User: The target is an MPN domain-containing protein from Lentisphaerota.

Target sequence: MNHQPWEEMMKLYVKEKSDLGYYASEPSSVFQEFKCLADADQESLWILGTNTKNKVKIKEMINLGGLDSCNVYPRIIFKRLIMTDCSAVIMIHNHPSGIPDPSNDDIRLTSIVKDGAKIFDIRLLDHIIVGENSYFSFREKNLI

Starting nanobody, numbered sequentially along the chain: EVQLVESGGGLVQAGGSLRLSCVASGIIISLYILAWYRQPPGNERDWVATILDELTFYADSVKGRFTVSRDNAKNTLYLQMNSLEPEDTATYYCWDVQLRIWGQGTLVTVSS

Structure prediction before any mutation:
């Protein structure tokens, strides 16, 4: 029984990792990169790690499933960014409902990562929630 | 309920050493990012040190003198403070970066 769709998405994103080198500068561009997540039946959390010039160095799925079990995600996020020498991060996740409005858990995670990033001299550039044909950007709404 | 309880503070002469402990309950500390902060009298809390898995990070003012570590079996975070100076006088706090919780603090006084 194949109950692990995240393994298929992981393999796809590992393959796409060889195409890194683009610049993550606009929320709409990031949305276009991740808009396929709107079709997913589960929530997932992804990161784009960048250097000081906003060039993407890593593009990885951190979690598949609801964010309410995500108290450990900041540790995983920061360790990965530090080990790949990133100076900034964009978080991306999807709502299977198609509605990109943030939940309280989304807001809490964003706040934790923003505050924790200061310790490591990493900037949280944005958190983008992907919905059906639309997105919510924390930066565009002045929430980071 | 998650709690962080600091201990080990006290009065110490300049040049001396002290080890602080922060015992965690309600979490497994190896799954979290833990930090030490300090609040000098009449001042704001300043970051001191952070531990993330095997990685350690220090404020410039304590680098080379302080060491953060943990004992996962005891669920305890430590701060070893060497070559203490009067400006190290502060209440020291344990902080969980992910849960955003503080301990109660432990006072360190360094006399000249």
């Amino acid at each position: 029984m194949n109950h692990q769709p995240w393994e298929e998405m992981m393999k796809l994103y590992v393959k796409e990792k060889s195409d890194l080198g683009y610049y993550a500068s606009e929320p709409s561009s990031v949305f276009q990169e991740f808009k396929c997540l709107a079709d997913a039946d589960q929530e997932s959390l992804w990161i784009l790690g960048t250097n000081t010039k906003n060039k993407v160095k890593i593009k990885e799925m951190i979690n598949l499933g609801g964010l309410d079990s995500c108290n450990v995600y900041p540790r995983i996020i920061f360790k990965r960014l530090i080990m790949t020498d990133c100076s900034a991060v964009i978080m991306i996740h999807n709502h299977p409902s198609g509605i990109p409005d943030p939940s309280n858990d989304d807001i809490r995670l964003t706040s934790i990562v923003k505050d924790g990033a200061k310790i490591f001299d990493i900037r949280l550039l944005d958190h983008i929630i992907v919905g059906e044909n639309s997105y919510f950007s924390f930066r565009e709404k002045n929430l980071i | 309920e998650v709690q962080l309880v600091e201990s080990g503070g006290g009065l110490v002469q300049a040049g001396g050493s002290l080890r602080l402990s922060c015992v965690a309950s309600g979490i497994i500390i190896s799954l979290y990012i833990l930090a030490w902060y300090r609040q000098p009298p009449g001042n704001e809390r300043d970051w001191v040190a952070t531990i993330l898995d095997e990685l350690t990070f220090y404020a410039d003012s304590v680098k080379g003198r302080f060491t953060v570590s943990r004992d996962n079996a005891k669920n305890t975070l430590y701060l070893q403070m060497n070559s203490l100076e009067p400006e190290d006088t502060a209440t020291y706090y344990c902080w969980d970066v992910q849960l955003r919780i503080w301990g109660q603090g432990t006072l360190v006084t360094v006399s000249s």

Expert: All structures and binding outcomes here come from computed models of the complex, not from measurement.

User: The binder's Glu54 forms a salt bridge with the target's Lys79, while Leu99 rests against Asn71 and makes a backbone hydrogen bond to Arg108. Do Glu54Lys and Leu99Met together improve binding?

Expert: No, predicted binding is far worse, and the variant has no reliable pose. A lysine facing the target's Lys79 could turn attraction into repulsion, though the methionine may share the blame. The starting design remains the parent sequence.

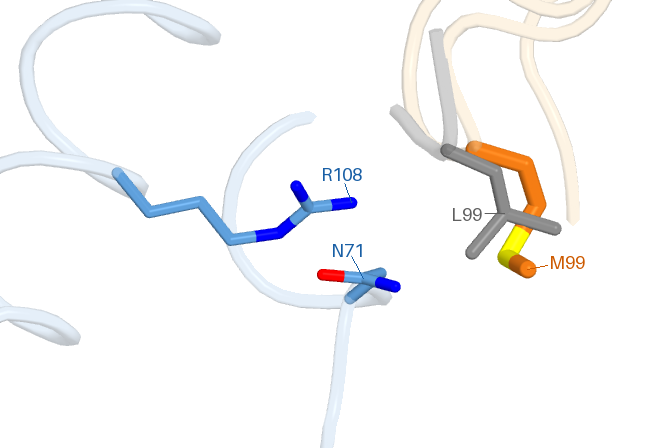
Leu99Met near the target's Asn71 and Arg108, with the old side chain gray, the new one orange and target residues blue. Throughout, dashed lines are the polar contacts of just the one model drawn; a bond that most other predictions lack is treated as absent in the text.

User: Phe57, in the binder's CDR2, lies against the target's Ile82 and Phe120. After Phe57Leu, how well is it predicted to bind?

Expert: It is expected to bind far less well, so the swap is dropped. Leucine keeps the contact with Phe120 but loses Ile82, which the binder's Leu55 picks up. That rearrangement seems a poor substitute for a broad ring spanning both hydrophobic residues.

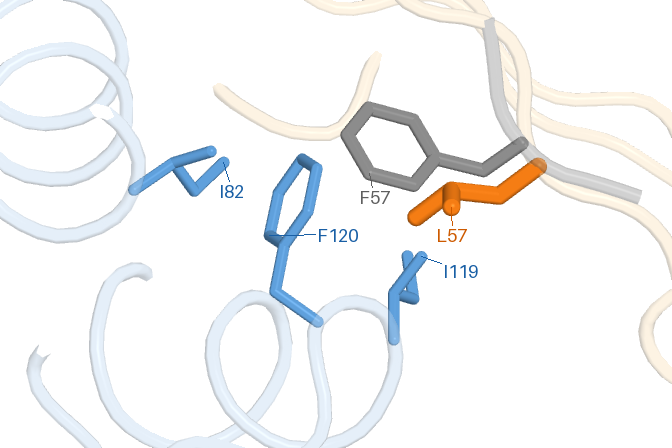
Phe57Leu beside the target's Ile82, Ile119 and Phe120.

User: In CDR1, Leu31 hydrogen-bonds through its backbone to the target's Arg75, and Tyr32 grazes Asn71 and Arg75. Does Leu31Ile with Tyr32Ser raise, lower or preserve binding?

Expert: It is predicted to preserve it, and the parent sequence stays. Ile31 keeps the hydrogen bond and also leans on Arg75. Ser32 makes no lasting contact, and the binder's Ile33 loses the target's Phe120. These gains and losses may cancel.

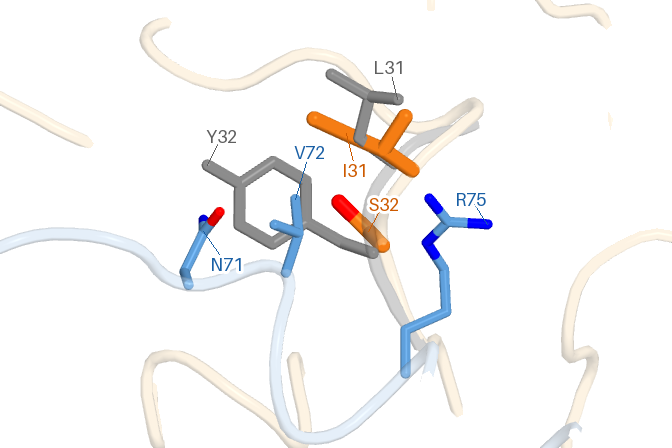
Leu31Ile and Tyr32Ser near the target's Asn71, Val72 and Arg75.

User: Take the same Leu31, with its backbone bond to the target's Arg75. Relative to the parent sequence, would Leu31Asn be expected to raise or lower binding?

Expert: Raise it, most likely, and this variant becomes the parent sequence. Asn31 makes the same backbone bond and adds nothing new, so the contacts do not explain the gain.

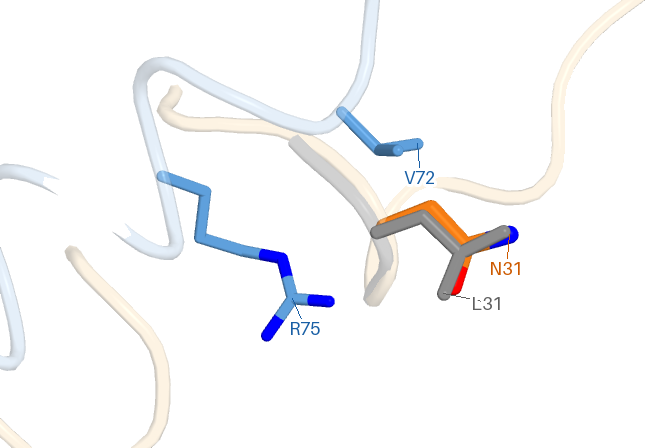
Leu31Asn beside the target's Val72 and Arg75.

User: The binder's Ser30 brushes the target's Arg75, and Asp53 forms salt bridges with Arg75 and Lys79 while resting against the latter. Do Ser30Arg and Asp53Ser make it bind better?

Expert: No, it is predicted to bind far worse, with no convincing pose, and both are discarded. The pair removes a negative charge and adds a positive one beside a basic patch on the target. Either could be harmful.

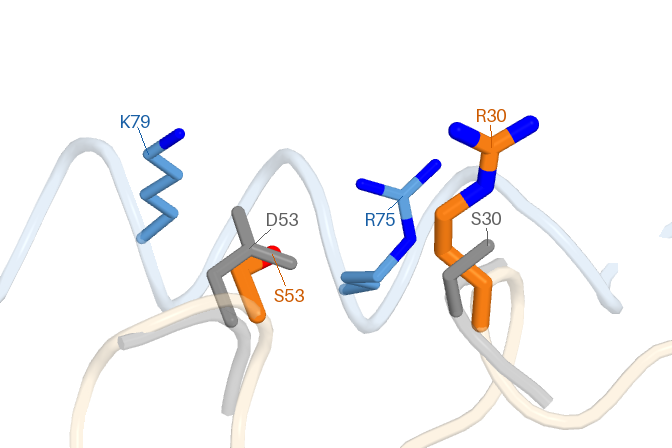
Asp53Ser and Ser30Arg near the target's Arg75 and Lys79.

User: Phe57 still spans the target's Ile82 and Phe120. How does the binder fare after Phe57Val?

Expert: It is predicted to bind less well than before, so the parent sequence stands. Valine holds Phe120 but leaves Ile82 to the binder's Leu55, and Glu54 loses its salt bridge with the target's Lys79. Removing the ring with no other change again appears to weaken local packing.

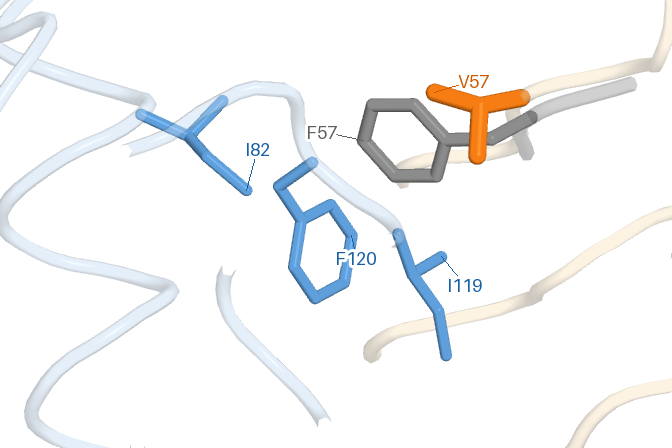
Phe57Val beside the target's Ile82, Ile119 and Phe120.

User: Ser30 skims the target's Arg75, Ile33 sits against Arg75, Phe78 and Phe120, and Phe57 covers Ile82 and Phe120. Do Ser30Gly, Ile33Gln and Phe57Trp together raise, lower or preserve binding?

Expert: They lower predicted binding sharply, leaving no dependable pose, and none is kept. Glutamine puts a polar amide among aromatic rings, and tryptophan may be too bulky, but the effects cannot be separated.

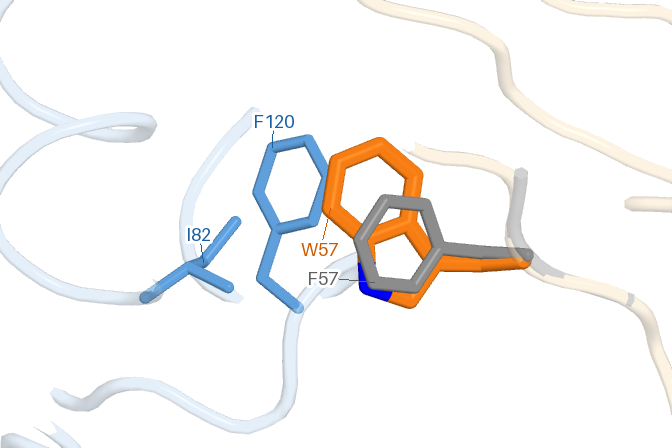
Phe57Trp, laid onto the parent sequence's pose, with the target's Ile82 and Phe120.

User: Ile33 meets the target's Arg75, Phe78 and Phe120, and Leu99 touches Asn71. Arg100 hydrogen-bonds to Ser111, lies along Ile112 and forms a salt bridge with Asp115. Which way would Ile33Trp, Leu99Ser and Arg100Thr be expected to move binding?

Expert: Far down, most likely. No trustworthy pose emerges, and the parent sequence is unchanged. Tryptophan could crowd the space isoleucine fills, while the shorter CDR3 side chains may fall short of their partners on the target.

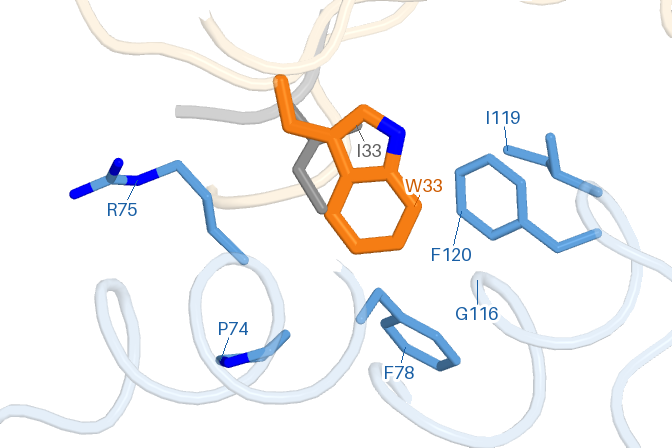
Ile33Trp among the target's Pro74, Arg75, Phe78, Gly116, Ile119 and Phe120.

User: Leu55 only grazes the target's Ile82, Phe57 lies on Ile82 and Phe120, and Val97 makes glancing contact with Ile112, Gly116 and Ile119. Do Leu55Ile, Phe57Val and Val97Leu improve binding?

Expert: Yes, predicted binding goes up, and all three enter the parent sequence. Ile55 settles against Ile82, Val57 keeps Phe120, and Leu97 reaches Ile112, Asp115 and Gly116. The binder's Asn31 and Gln98 lose their bonds to the target's Arg75.

Since Phe57Val alone was unfavorable, its companions apparently compensate. Isoleucine may cover what the ring vacated, and leucine may fill the space over Gly116, which has no side chain. Neither is tested alone.

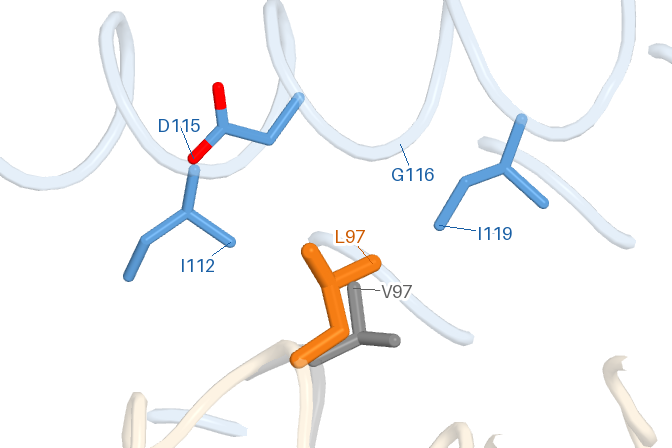
Val97Leu beside the target's Ile112, Asp115, Gly116 and Ile119.

User: In CDR2, Thr50 rests on the target's Ile119 and Phe120, and Leu52 nestles among Arg75, Phe78, Lys79 and Phe120. After Thr50Met and Leu52Gly, how well is it expected to bind?

Expert: Far less well, going by the predictions. There is no reliable pose, and both swaps are dropped. Glycine would leave a hollow where leucine sat, and the longer methionine may add crowding of its own.

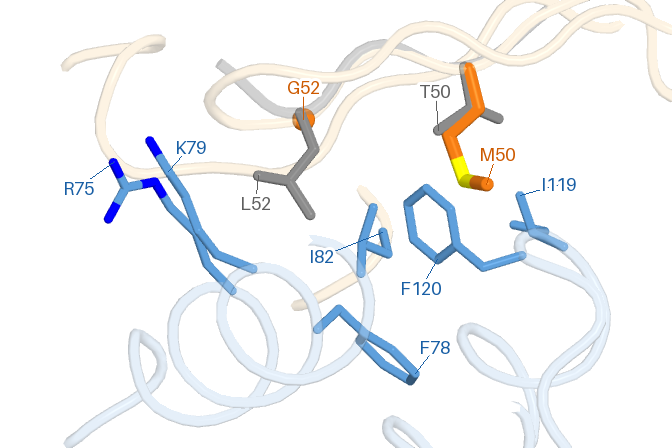
Leu52Gly and Thr50Met, laid onto the parent sequence's pose, with the target's Arg75, Phe78, Lys79, Ile82, Ile119 and Phe120.

User: Leu52 still sits among the target's Arg75, Phe78, Lys79 and Phe120. Does Leu52Glu alone raise, lower or preserve binding?

Expert: It lowers predicted binding greatly, with no settled pose, so leucine stays. Despite the positive charges nearby, this site seems to need a hydrophobic group that fits against the phenylalanines and the carbon stems of Arg75 and Lys79. Burying a carboxylate there would mean stripping away its water, which is costly.

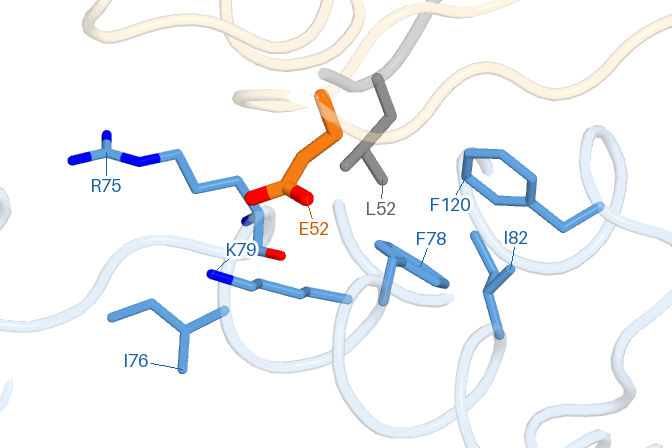
Leu52Glu among the target's Arg75, Ile76, Phe78, Lys79, Ile82 and Phe120.

User: Ser30 now makes a backbone hydrogen bond to the target's Arg75, and Asn31 lightly touches Val72 and Arg75. Would Ser30Gly with Asn31Asp be expected to raise or lower binding?

Expert: Neither; predicted binding stays about the same, and the parent sequence is retained. Gly30 loses the bond and only brushes Arg75. Asp31 remains as peripheral as asparagine and forms no salt bridge. This edge of the interface appears fairly tolerant.

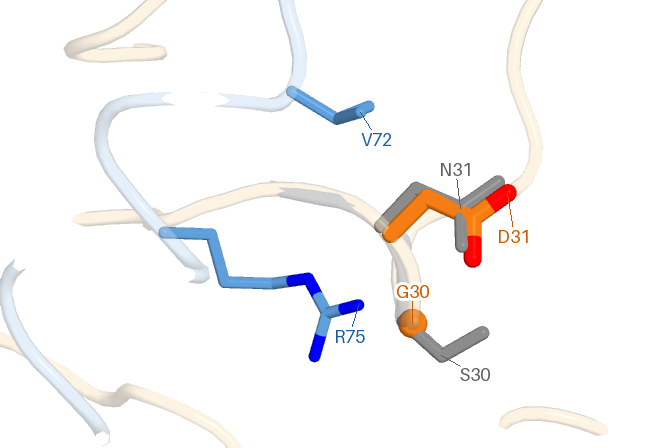
Asn31Asp and Ser30Gly near the target's Val72 and Arg75.

User: Ile28 has no lasting contact with the target. Arg100 hydrogen-bonds to the target's Ser111, lies against it and Ile112, and pairs with Asp115. Do Ile28Thr and Arg100Gln make it bind better?

Expert: Yes, modelled binding improves, and this becomes the parent sequence. Thr28 also stays clear of the target. Gln100 gives up Ser111, keeps Ile112 and replaces the salt bridge with a hydrogen bond to Asp115. The binder's Leu97 gains the target's Phe78, and Gln98 gains Tyr73. A shorter, neutral residue may let CDR3 sit more snugly, though an indirect effect of Thr28 cannot be excluded.

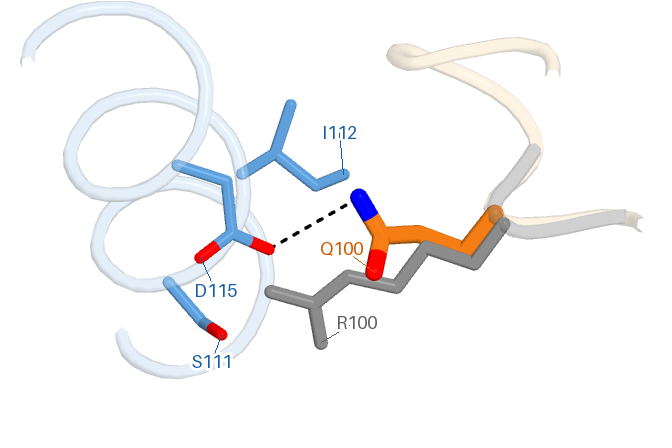
Arg100Gln beside the target's Ser111, Ile112 and Asp115.

User: Ile33 lies against the target's Arg75, Phe78 and Phe120. Gln98 hydrogen-bonds to the backbone of Ser69 and rests on Tyr73 and Pro74. How is binding after Ile33Trp and Gln98Trp?

Expert: It is expected to be much weaker, with no credible pose, so neither is kept. The large rings may not fit, and position 98 loses its hydrogen-bonding amide. Tryptophan at 33 again accompanies a lost pose, but never as the only swap.

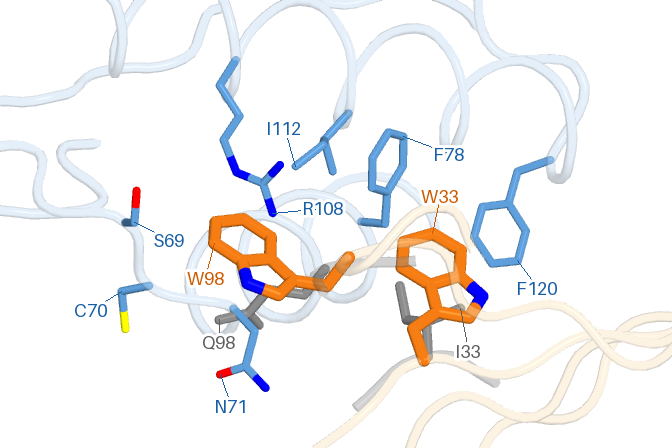
Gln98Trp and Ile33Trp with the target's Ser69, Cys70, Asn71, Phe78, Arg108, Ile112 and Phe120.

User: Leu52 contacts the target's Arg75, Phe78, Lys79 and Phe120, and Trp95 leans on Ile119. Do Leu52Met and Trp95Phe raise, lower or preserve binding?

Expert: They are predicted to lower it, and the parent sequence stays. Met52 keeps leucine's partners, but Phe95 no longer holds Ile119. The binder's Gln98 and Leu99 pick up the target's Asn71, while Ile33 and Leu97 lose Phe78 and Ser30 loses its bond to Arg75. The smaller ring or methionine's different shape could be loosening the hydrophobic core.

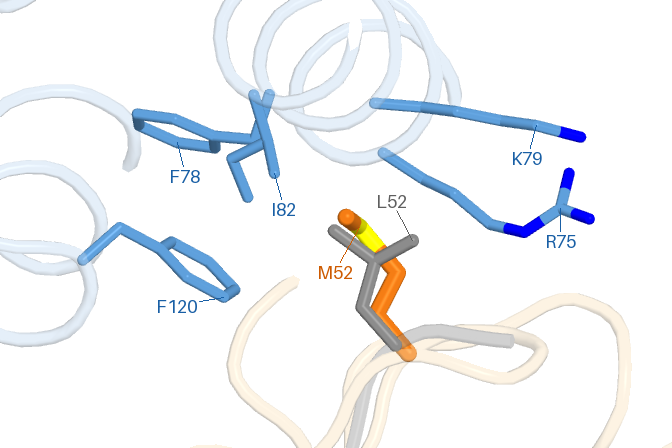
Leu52Met among the target's Arg75, Phe78, Lys79, Ile82 and Phe120.

User: Which design comes out best, and what does this target want?

Expert: The best carries Ile28Thr, Leu31Asn, Leu55Ile, Phe57Val, Val97Leu and Arg100Gln. It is predicted to bind far better than the start, with a confidently modelled interface.

Final sequence: EVQLVESGGGLVQAGGSLRLSCVASGITISNYILAWYRQPPGNERDWVATILDEITVYADSVKGRFTVSRDNAKNTLYLQMNSLEPEDTATYYCWDLQLQIWGQGTLVTVSS

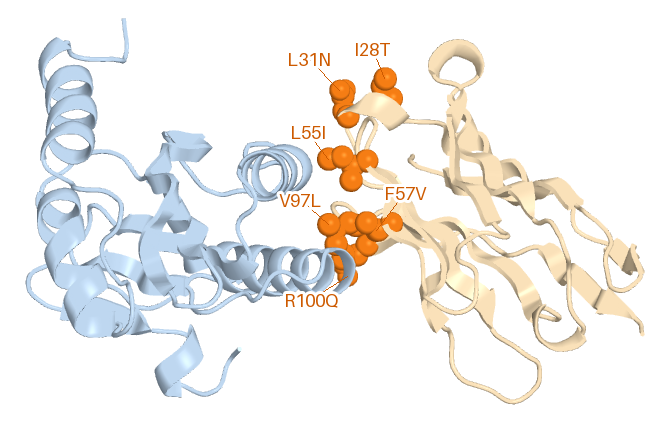
The final complex, with the target pale blue, the binder pale orange and side chains that differ from the start as orange spheres.

The predictions favor close hydrophobic packing on the target's helices. The binder's Ile33 and Leu52 fit against Phe78 and Phe120, while Trp47, Thr50 and Trp95 cover Ile119. Leu97 reaches across Pro74, Phe78, Ile112 and Gly116. Ile55 takes Ile82 and Val57 takes Phe120, although shrinking position 57 is favored only alongside the swaps at 55 and 97.

Around that core, the favored design has polar partners: an acidic Asp53 for the target's Arg75 and Lys79, Gln98 for the backbone of Ser69, and Gln100 for Asp115, where a salt bridge appears unnecessary. Asparagine is favored over leucine at binder position 31, for reasons the contacts leave open.

The clearest things to avoid are glutamate at binder position 52 and shrinking Phe57 on its own. With less certainty, because those swaps came in groups, the predictions also disfavor glycine at 52, bulky or polar replacements for Ile33, a smaller ring at 95, and added positive charge facing the target's Arg75 and Lys79.